# Editing a nanobody against a bacterial DUF4258 protein

The starting design is a nanobody (VHH) modelled against a bacterial DUF4258 domain-containing protein. All structures and outcomes described here are computed predictions, not experimental measurements.

Target sequence: MQNRHNNLPIMFSSHAKDSMRKRGADEGDIIKTIQQSQWQEAKEGRFEAKLDFPYNKDWNKKHYSTKQVNPVFVIEQGRVVVITVYVFYFN

Starting nanobody: DVQLVESGGGLVQPGGSLRLSCAASESIISIPLVAWYRQGPGEQRELVAVITSRDETAYADSVKGRFTISRDNAKNMVYLLMSNLRPEDTAVYYCNRGLNGPWGQGTQVTVSS

The two are predicted to dock like this:
Amino acid sequence: MQNRHNNLPIMFSSHAKDSMRKRGADEGDIIKTIQQSQWQEAKEGRFEAKLDFPYNKDWNKKHYSTKQVNPVFVIEQGRVVVITVYVFYFN
Amino acid sequence: DVQLVESGGGLVQPGGSLRLSCAASESIISIPLVAWYRQGPGEQRELVAVITSRDETAYADSVKGRFTISRDNAKNMVYLLMSNLRPEDTAVYYCNRGLNGPWGQGTQVTVSS
């Protein structure tokens, strides 16, 4: 579900990339979340956004209908820099 | 309860310009960010530009170089100056501060020859 045409300038830290791999979020999920969801203030000048995706697949041998992607990010030098990402699976 | 109201939309020819306004009911100095979004016909709402209380900005690739977001703390206003408009910029434009608040009614921008 990647929007390849109208993206913000979004960069991913190495920690964010590790979190993505471990938690099952890809770049497309995070980009869509940041671009389509309202941003909220987090601690220390950071921001966050959340978006629920239809999932209807197994994660760790259990079926879930929904995946919520929750990046935490900052704005630096005209770019969005993703610091980490949380992912939640639920029905 | 800070309310944000969009205005300044209209019909414009390709290549034209418009300035959208986002008027706040209270001071914007304490608002961590204000963002402009747009939603075209049959499309998902997408972020276009953001400005923080520290004047940090970011723009979607499709509008970078053509749109400028700015703020005027004295007037409690955030602006989106849109230049070199294209038909694909046709959308309802919304400004929002985040915090899971409701969307406003928006302001329609139509770019048509």
């Amino acid at each position: 579900m990647q929007n390849r045409h109208n993206n913000l300038p979004i960069m991913f830290s190495s920690h964010a990339k590790d979190s993505m791999r471990k938690r099952g979020a890809d770049e497309g999920d995070i980009i869509k979340t940041i671009q389509q969801s309202q941003w909220q203030e987090a601690k220390e000048g950071r921001f966050e956004a959340k978006l629920d995706f239809p999932y209807n697949k197994d994660w760790n041998k259990k079926h879930y209908s929904t995946k919520q992607v929750n990046p935490v990010f900052v704005i630096e030098q005209g770019r969005v820099v993703v610091i980490t990402v949380y992912v939640f699976y639920f029905n | 309860d800070v309310q944000l109201v969009e205005s300044g939309g209209g019909l414009v020819q390709p290549g034209g310009s418009l300035r959208l306004s986002c008027a706040a009911s209270e001071s914007i100095i304490s608002i961590p960010l204000v963002a402009w979004y747009r939603q075209g016909p049959g499309e998902q709402r997408e972020l276009v530009a953001v400005i923080t209380s520290r004047d940090e900005t970011a723009y979607a690739d499709s509008v970078k170089g053509r749109f400028t977001i700015s703020r005027d703390n004295a007037k409690n206003m955030v602006y989106l100056l849109m230049s070199n408009l294209r038909p694909e910029d046709t959308a309802v434009y919304y400004c929002n501060r985040g915090l899971n608040g409701p969307w406003g009614q928006g302001t329609q921008v139509t770019v048509s020859s």

Residues are numbered sequentially along each chain, not by an antibody scheme. The binder's CDR3 gathers around target Q38, while binder L33, L47 and V50 surround target W39. Elsewhere, CDR1 and CDR2 reach target E41, F47 and I75, and the framework meets target N6 to L8 and Q35 to S37. Each mutant is made from the best design so far, called the baseline, and compared with it.

## 1. V50L

Carrying V50L, the binder is predicted to bind far more weakly than the baseline. In CDR2, V50 rests against target W39, whereas the mutant cannot be placed reliably on the target. The longer leucine may be a poor fit beside that ring.

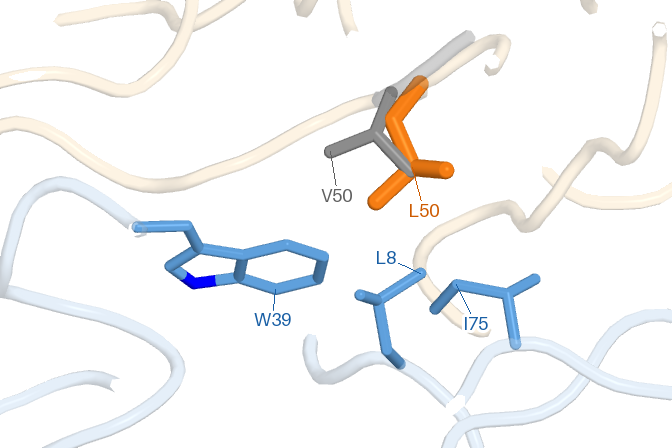
V50L is shown with target L8, W39 and I75, with the old side chain gray, the new one orange and target residues blue. Here and below, any dashes link polar atoms that lie close in one sampled model; some don't hold up in repeat predictions, and the text doesn't count them.

## 2. V50T

When V50T is introduced, predicted binding declines sharply, again without a dependable pose. Threonine has nearly the shape of valine but swaps a methyl for a hydroxyl, which suggests that the spot beside target W39 also needs to be nonpolar. V50 stays.

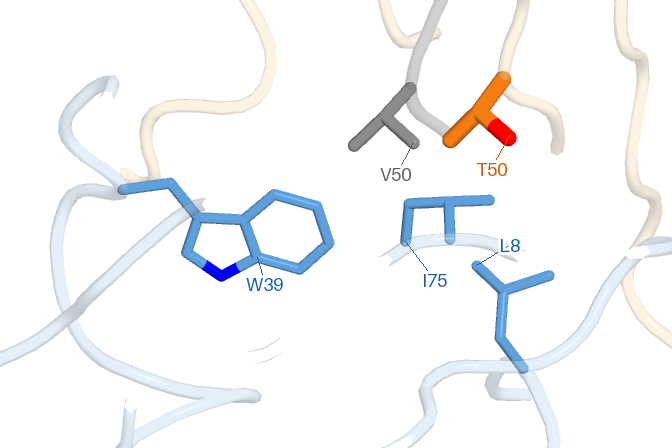
V50T is shown with target L8, W39 and I75.

## 3. E56N and L99I

With E56N and L99I, computed affinity falls steeply. In the baseline, E56 in CDR2 lies against target I75, and L99 in CDR3 grazes target W39 and Q40. The mutant's placement is too uncertain for contacts to explain the loss, and neither edit can be blamed alone. Both are dropped.

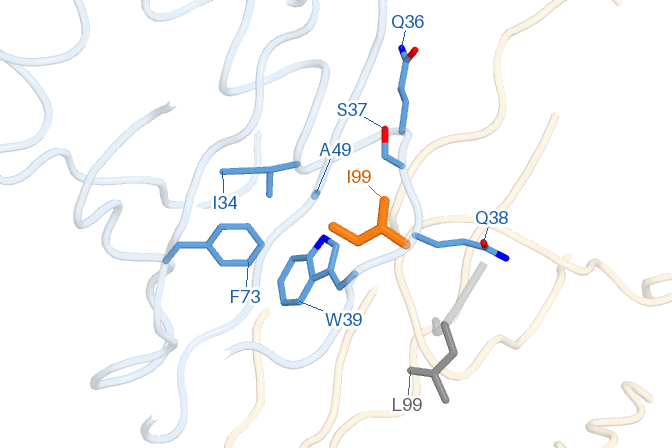
L99I, with the mutant laid onto the earlier design's pose, is shown among target residues including Q38, W39 and F73.

## 4. T52S

Carrying T52S, the binder is impaired in modelled binding. T52 in CDR2 leans on target F47, but serine makes no lasting contact. Binder S62 and N96 also lose their packing against target N6 and Q38, respectively. Threonine's extra methyl probably helps it reach the aromatic ring, and T52 is retained.

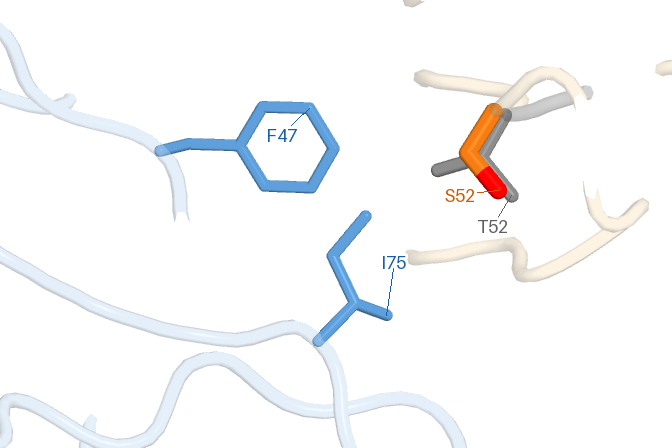
T52S is shown with target F47 and I75.

## 5. G98S

When G98S enters the baseline, predicted binding declines. G98 in CDR3 only brushes target Q38 and W39, yet the mutant finds no convincing pose. Glycine may permit a backbone shape or close approach that serine hinders, so small contacts need not mean a position is free to change. G98 stays.

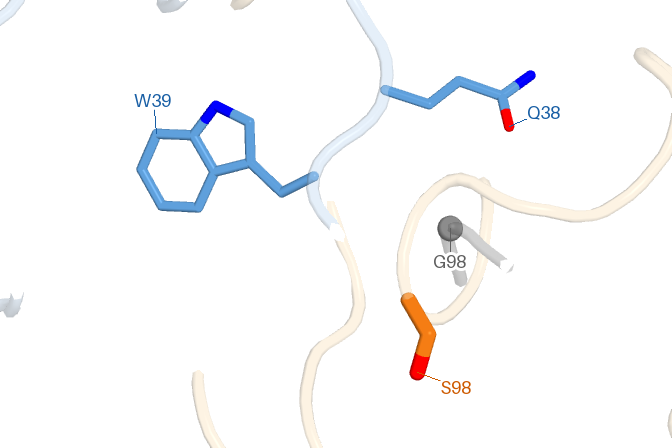
G98S is shown with target Q38 and W39.

## 6. G101S

With G101S, expected affinity rises greatly, and the mutant becomes the baseline. This CDR3 position keeps its backbone hydrogen bond to target Q38, and the differences appear elsewhere. Binder L99 gains a backbone-to-backbone hydrogen bond with target W39 and settles against target Q40, while binder R54 bonds to the backbone of target G45.

In exchange, binder N100 loses its hydrogen bond to target Q40, and binder S62 its packing against target N6. Serine is less flexible than glycine and may steady CDR3 in a shape that pairs with the target's strand.

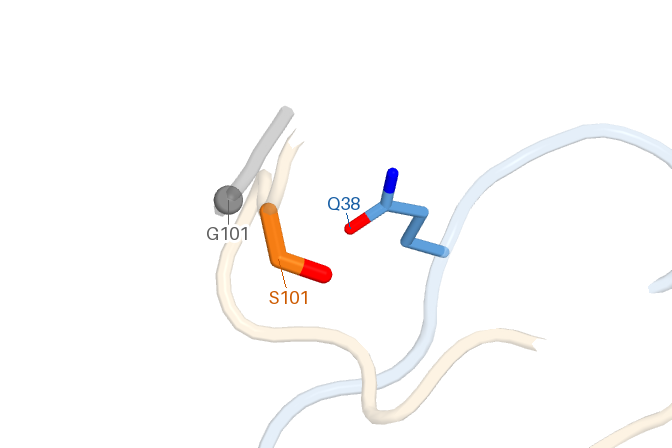
G101S is shown with target Q38.

## 7. V50L

Carrying V50L, the binder is predicted to be severely impaired relative to the new baseline. This time the leucine can be placed, touching target I75 as well as the W39 that valine meets. The added contact does not explain the loss, though crowding is plausible. V50 remains.

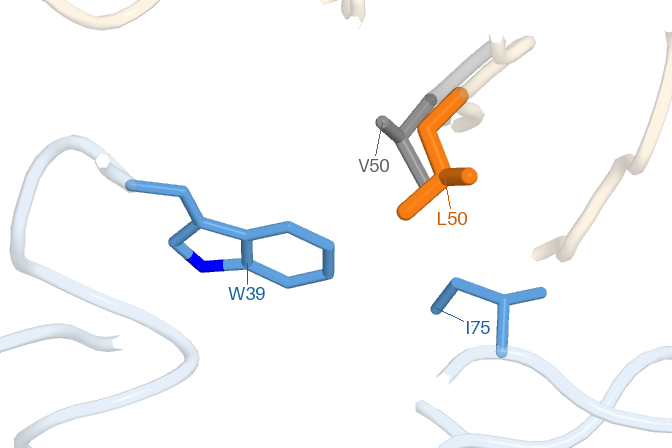
V50L is shown with target W39 and I75.

## 8. L33I

When L33I is introduced, computed binding declines. Either side chain at this CDR1 position sits against target W39 and F47, but the hydrogen bonds from binder R54 to target G45 and from binder N100 to target Q38 disappear. Isoleucine branches closer to the backbone, which may shift how the binder sits on the two rings. L33 is kept.

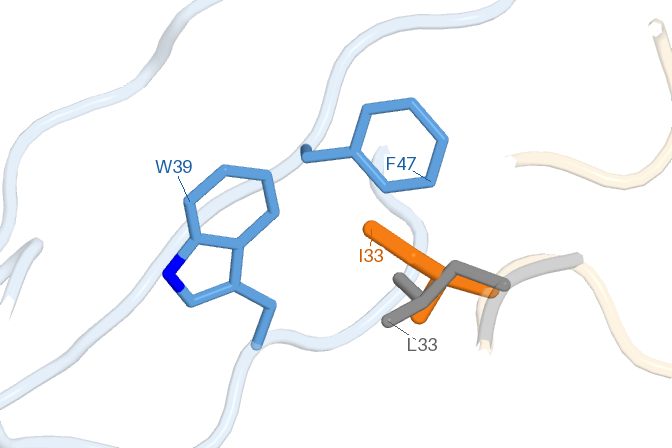
L33I is shown with target W39 and F47.

## 9. L99R

With L99R, predicted affinity rises, and the edit is carried forward. Arginine preserves leucine's backbone bond with target W39 and its contact with target Q40, and adds a salt bridge to target E41. A long, positively charged side chain appears to suit this polar, acidic stretch of strand.

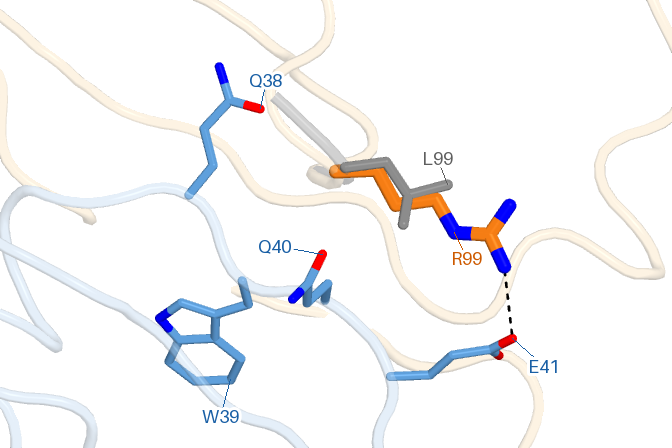
L99R is shown with target Q38, W39, Q40 and E41.

## 10. E56Q

Carrying E56Q, the binder is essentially unchanged in modelled binding. Glutamine lies against target I75 as glutamate does, and its amide adds a hydrogen bond to that residue's backbone. The new bond may only repay the cost of displacing water. The baseline keeps E56.

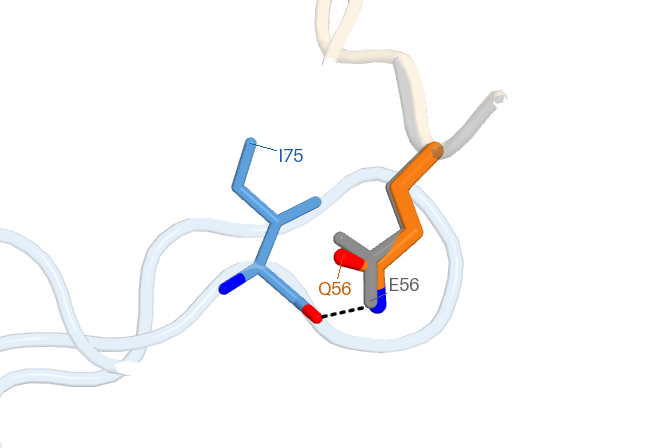
E56Q is shown with target I75.

## 11. N100H

When N100H is introduced, predicted binding declines. N100 in CDR3 hydrogen-bonds through its backbone to target Q38, whereas histidine only skims target Q38 and Q40. The bulkier ring may pull the loop's backbone out of position. N100 stays.

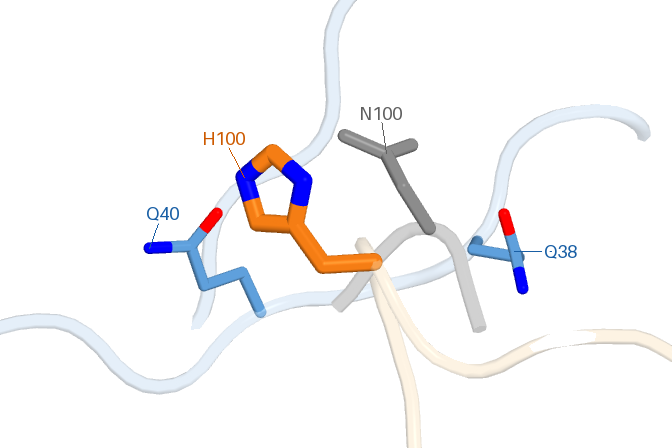
N100H is shown with target Q38 and Q40.

## 12. E56V and S101N

With E56V and S101N, computed affinity falls. Binder V56 still meets target I75, and binder N101 keeps the backbone bond to target Q38. The losses are in the framework, where E46 and D61 no longer nestle against target Q36 and N7, respectively. This could reflect a shifted pose, but the two edits cannot be separated, and neither is kept.

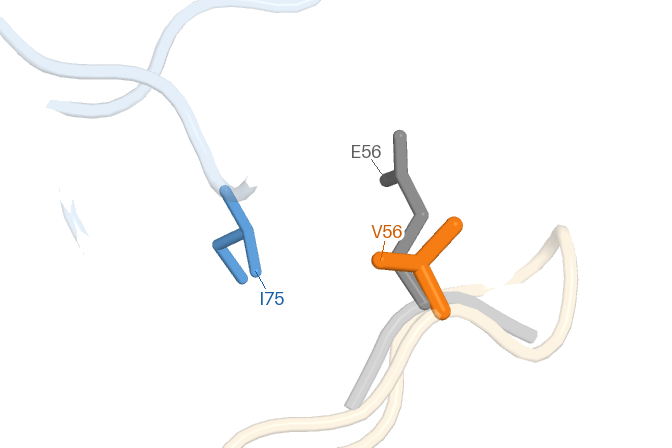
E56V is shown with target I75.

## 13. P32V and A58V

Carrying P32V and A58V, the binder is improved in predicted binding, and both edits join the baseline. In CDR1, V32 keeps proline's contact with target E41 and also reaches target F47. In CDR2, A58 hardly meets target G78, whereas V58 fits against target P9, I75 and V80. Binder R99 gives up its packing against target Q40.

Both valines plausibly help by covering more nonpolar surface, though neither is tested alone.

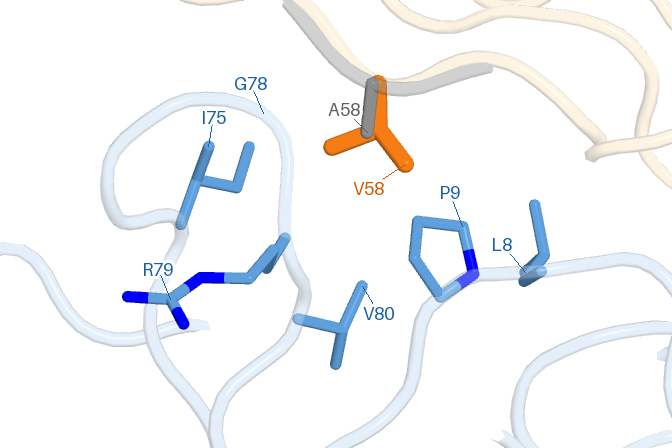
A58V is shown among target residues including P9, I75, G78 and V80.

## 14. R99K

When R99K is introduced, modelled binding holds about steady. Lysine keeps the backbone bond with target W39 and lies along target Q40, but lacks the salt bridge to target E41. That bridge therefore seems dispensable, perhaps because packing and a nearby positive charge make up for it. R99 remains.

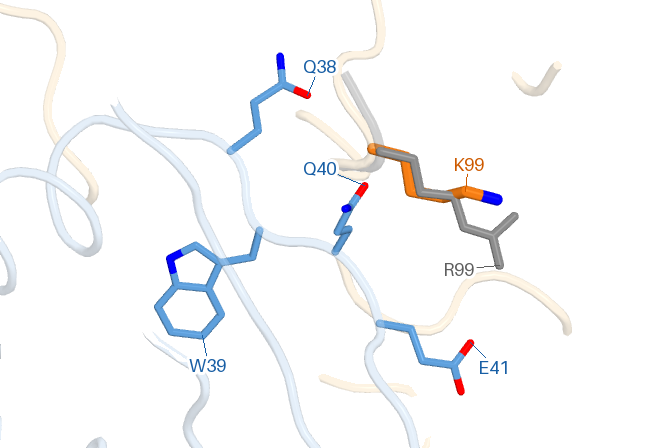
R99K is shown with target Q38, W39, Q40 and E41.

## 15. T57E

With T57E, expected affinity stays roughly where it was. Both residues at this CDR2 position make only glancing contact with target I75 and G78, so the new charge probably faces solvent. Binder N96 loses its hydrogen bond to target Q38 at no evident net cost. The edit is not adopted.

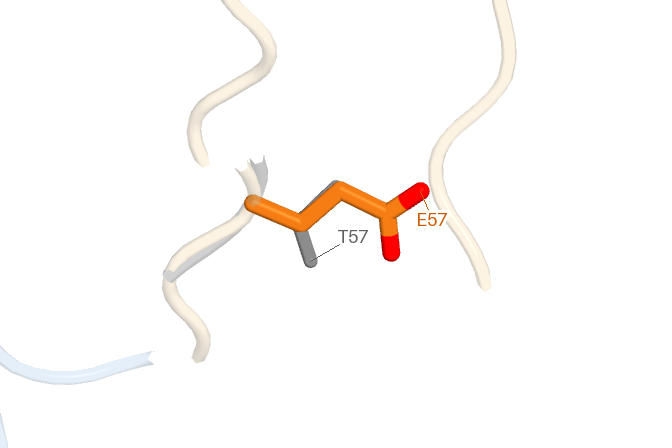
T57E is shown with no target residue close enough to be drawn.

## 16. G98S and S101G

Carrying G98S and S101G, the binder is greatly impaired in predicted binding. Binder S98 gains a backbone hydrogen bond to target Q38, but position 101 loses its own, and binder R99 no longer pairs with the backbone of target W39. Moving the serine seems to disturb the alignment of CDR3. This agrees with the earlier single edits at both positions, although the share of each is unknown here. Both are dropped.

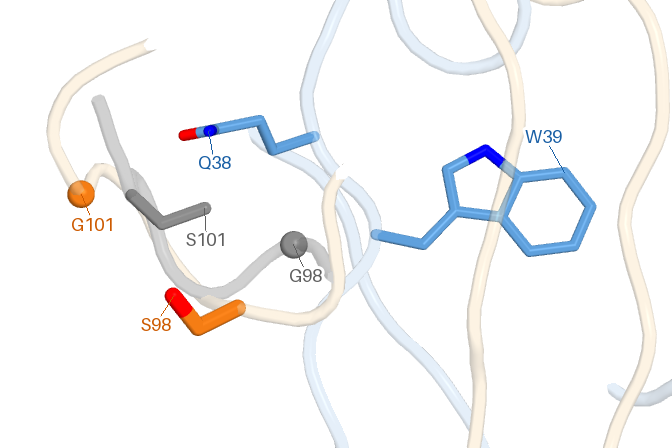
G98S and S101G are shown with target Q38 and W39.

## The final design

The best design overall is mutant 13, which carries P32V, A58V, L99R and G101S. It is predicted to bind far better than the starting nanobody, and its interface is modelled with confidence.

Final sequence: DVQLVESGGGLVQPGGSLRLSCAASESIISIVLVAWYRQGPGEQRELVAVITSRDETVYADSVKGRFTISRDNAKNMVYLLMSNLRPEDTAVYYCNRGRNSPWGQGTQVTVSS

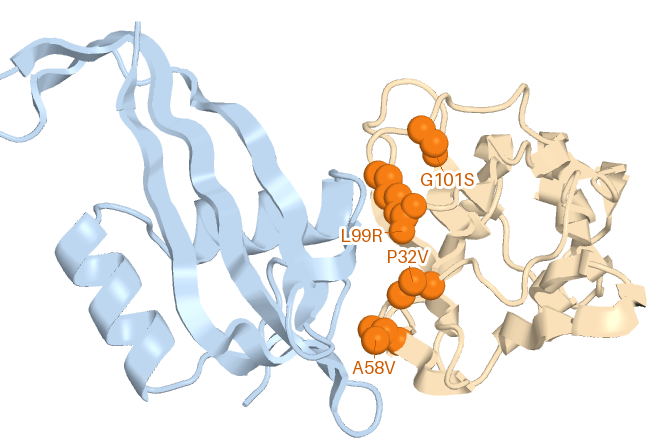
The whole final complex is shown with the target pale blue, the binder pale orange and the side chains that differ from the start as orange spheres.

## What this target wants from a binder

The predictions favor a CDR3 whose backbone bonds to target Q38 and W39 through binder positions 99 to 101. The preferred residues are glycine at 98, arginine or lysine at 99, asparagine at 100 and serine at 101. Binder N96 and W103 also flank target Q38, and framework Y37, L47 and D61 bond to the target's backbone, but no edit tests these positions.

Around target W39 and F47, the predictions favor closely fitted nonpolar contact from binder L33, V50 and T52. Valines at binder 32 and 58 are favored as a pair, reaching target F47 and the patch of P9, I75 and V80. Binder positions 56 and 57 tolerate glutamine and glutamate, respectively, without gain.

The edits to avoid in the binder, by these predictions, are extra bulk or polarity at 50, isoleucine at 33, loss of the methyl at 52, serine at 98 and histidine at 100. An added contact does not by itself mean stronger predicted binding, so each edit is best judged across the whole interface.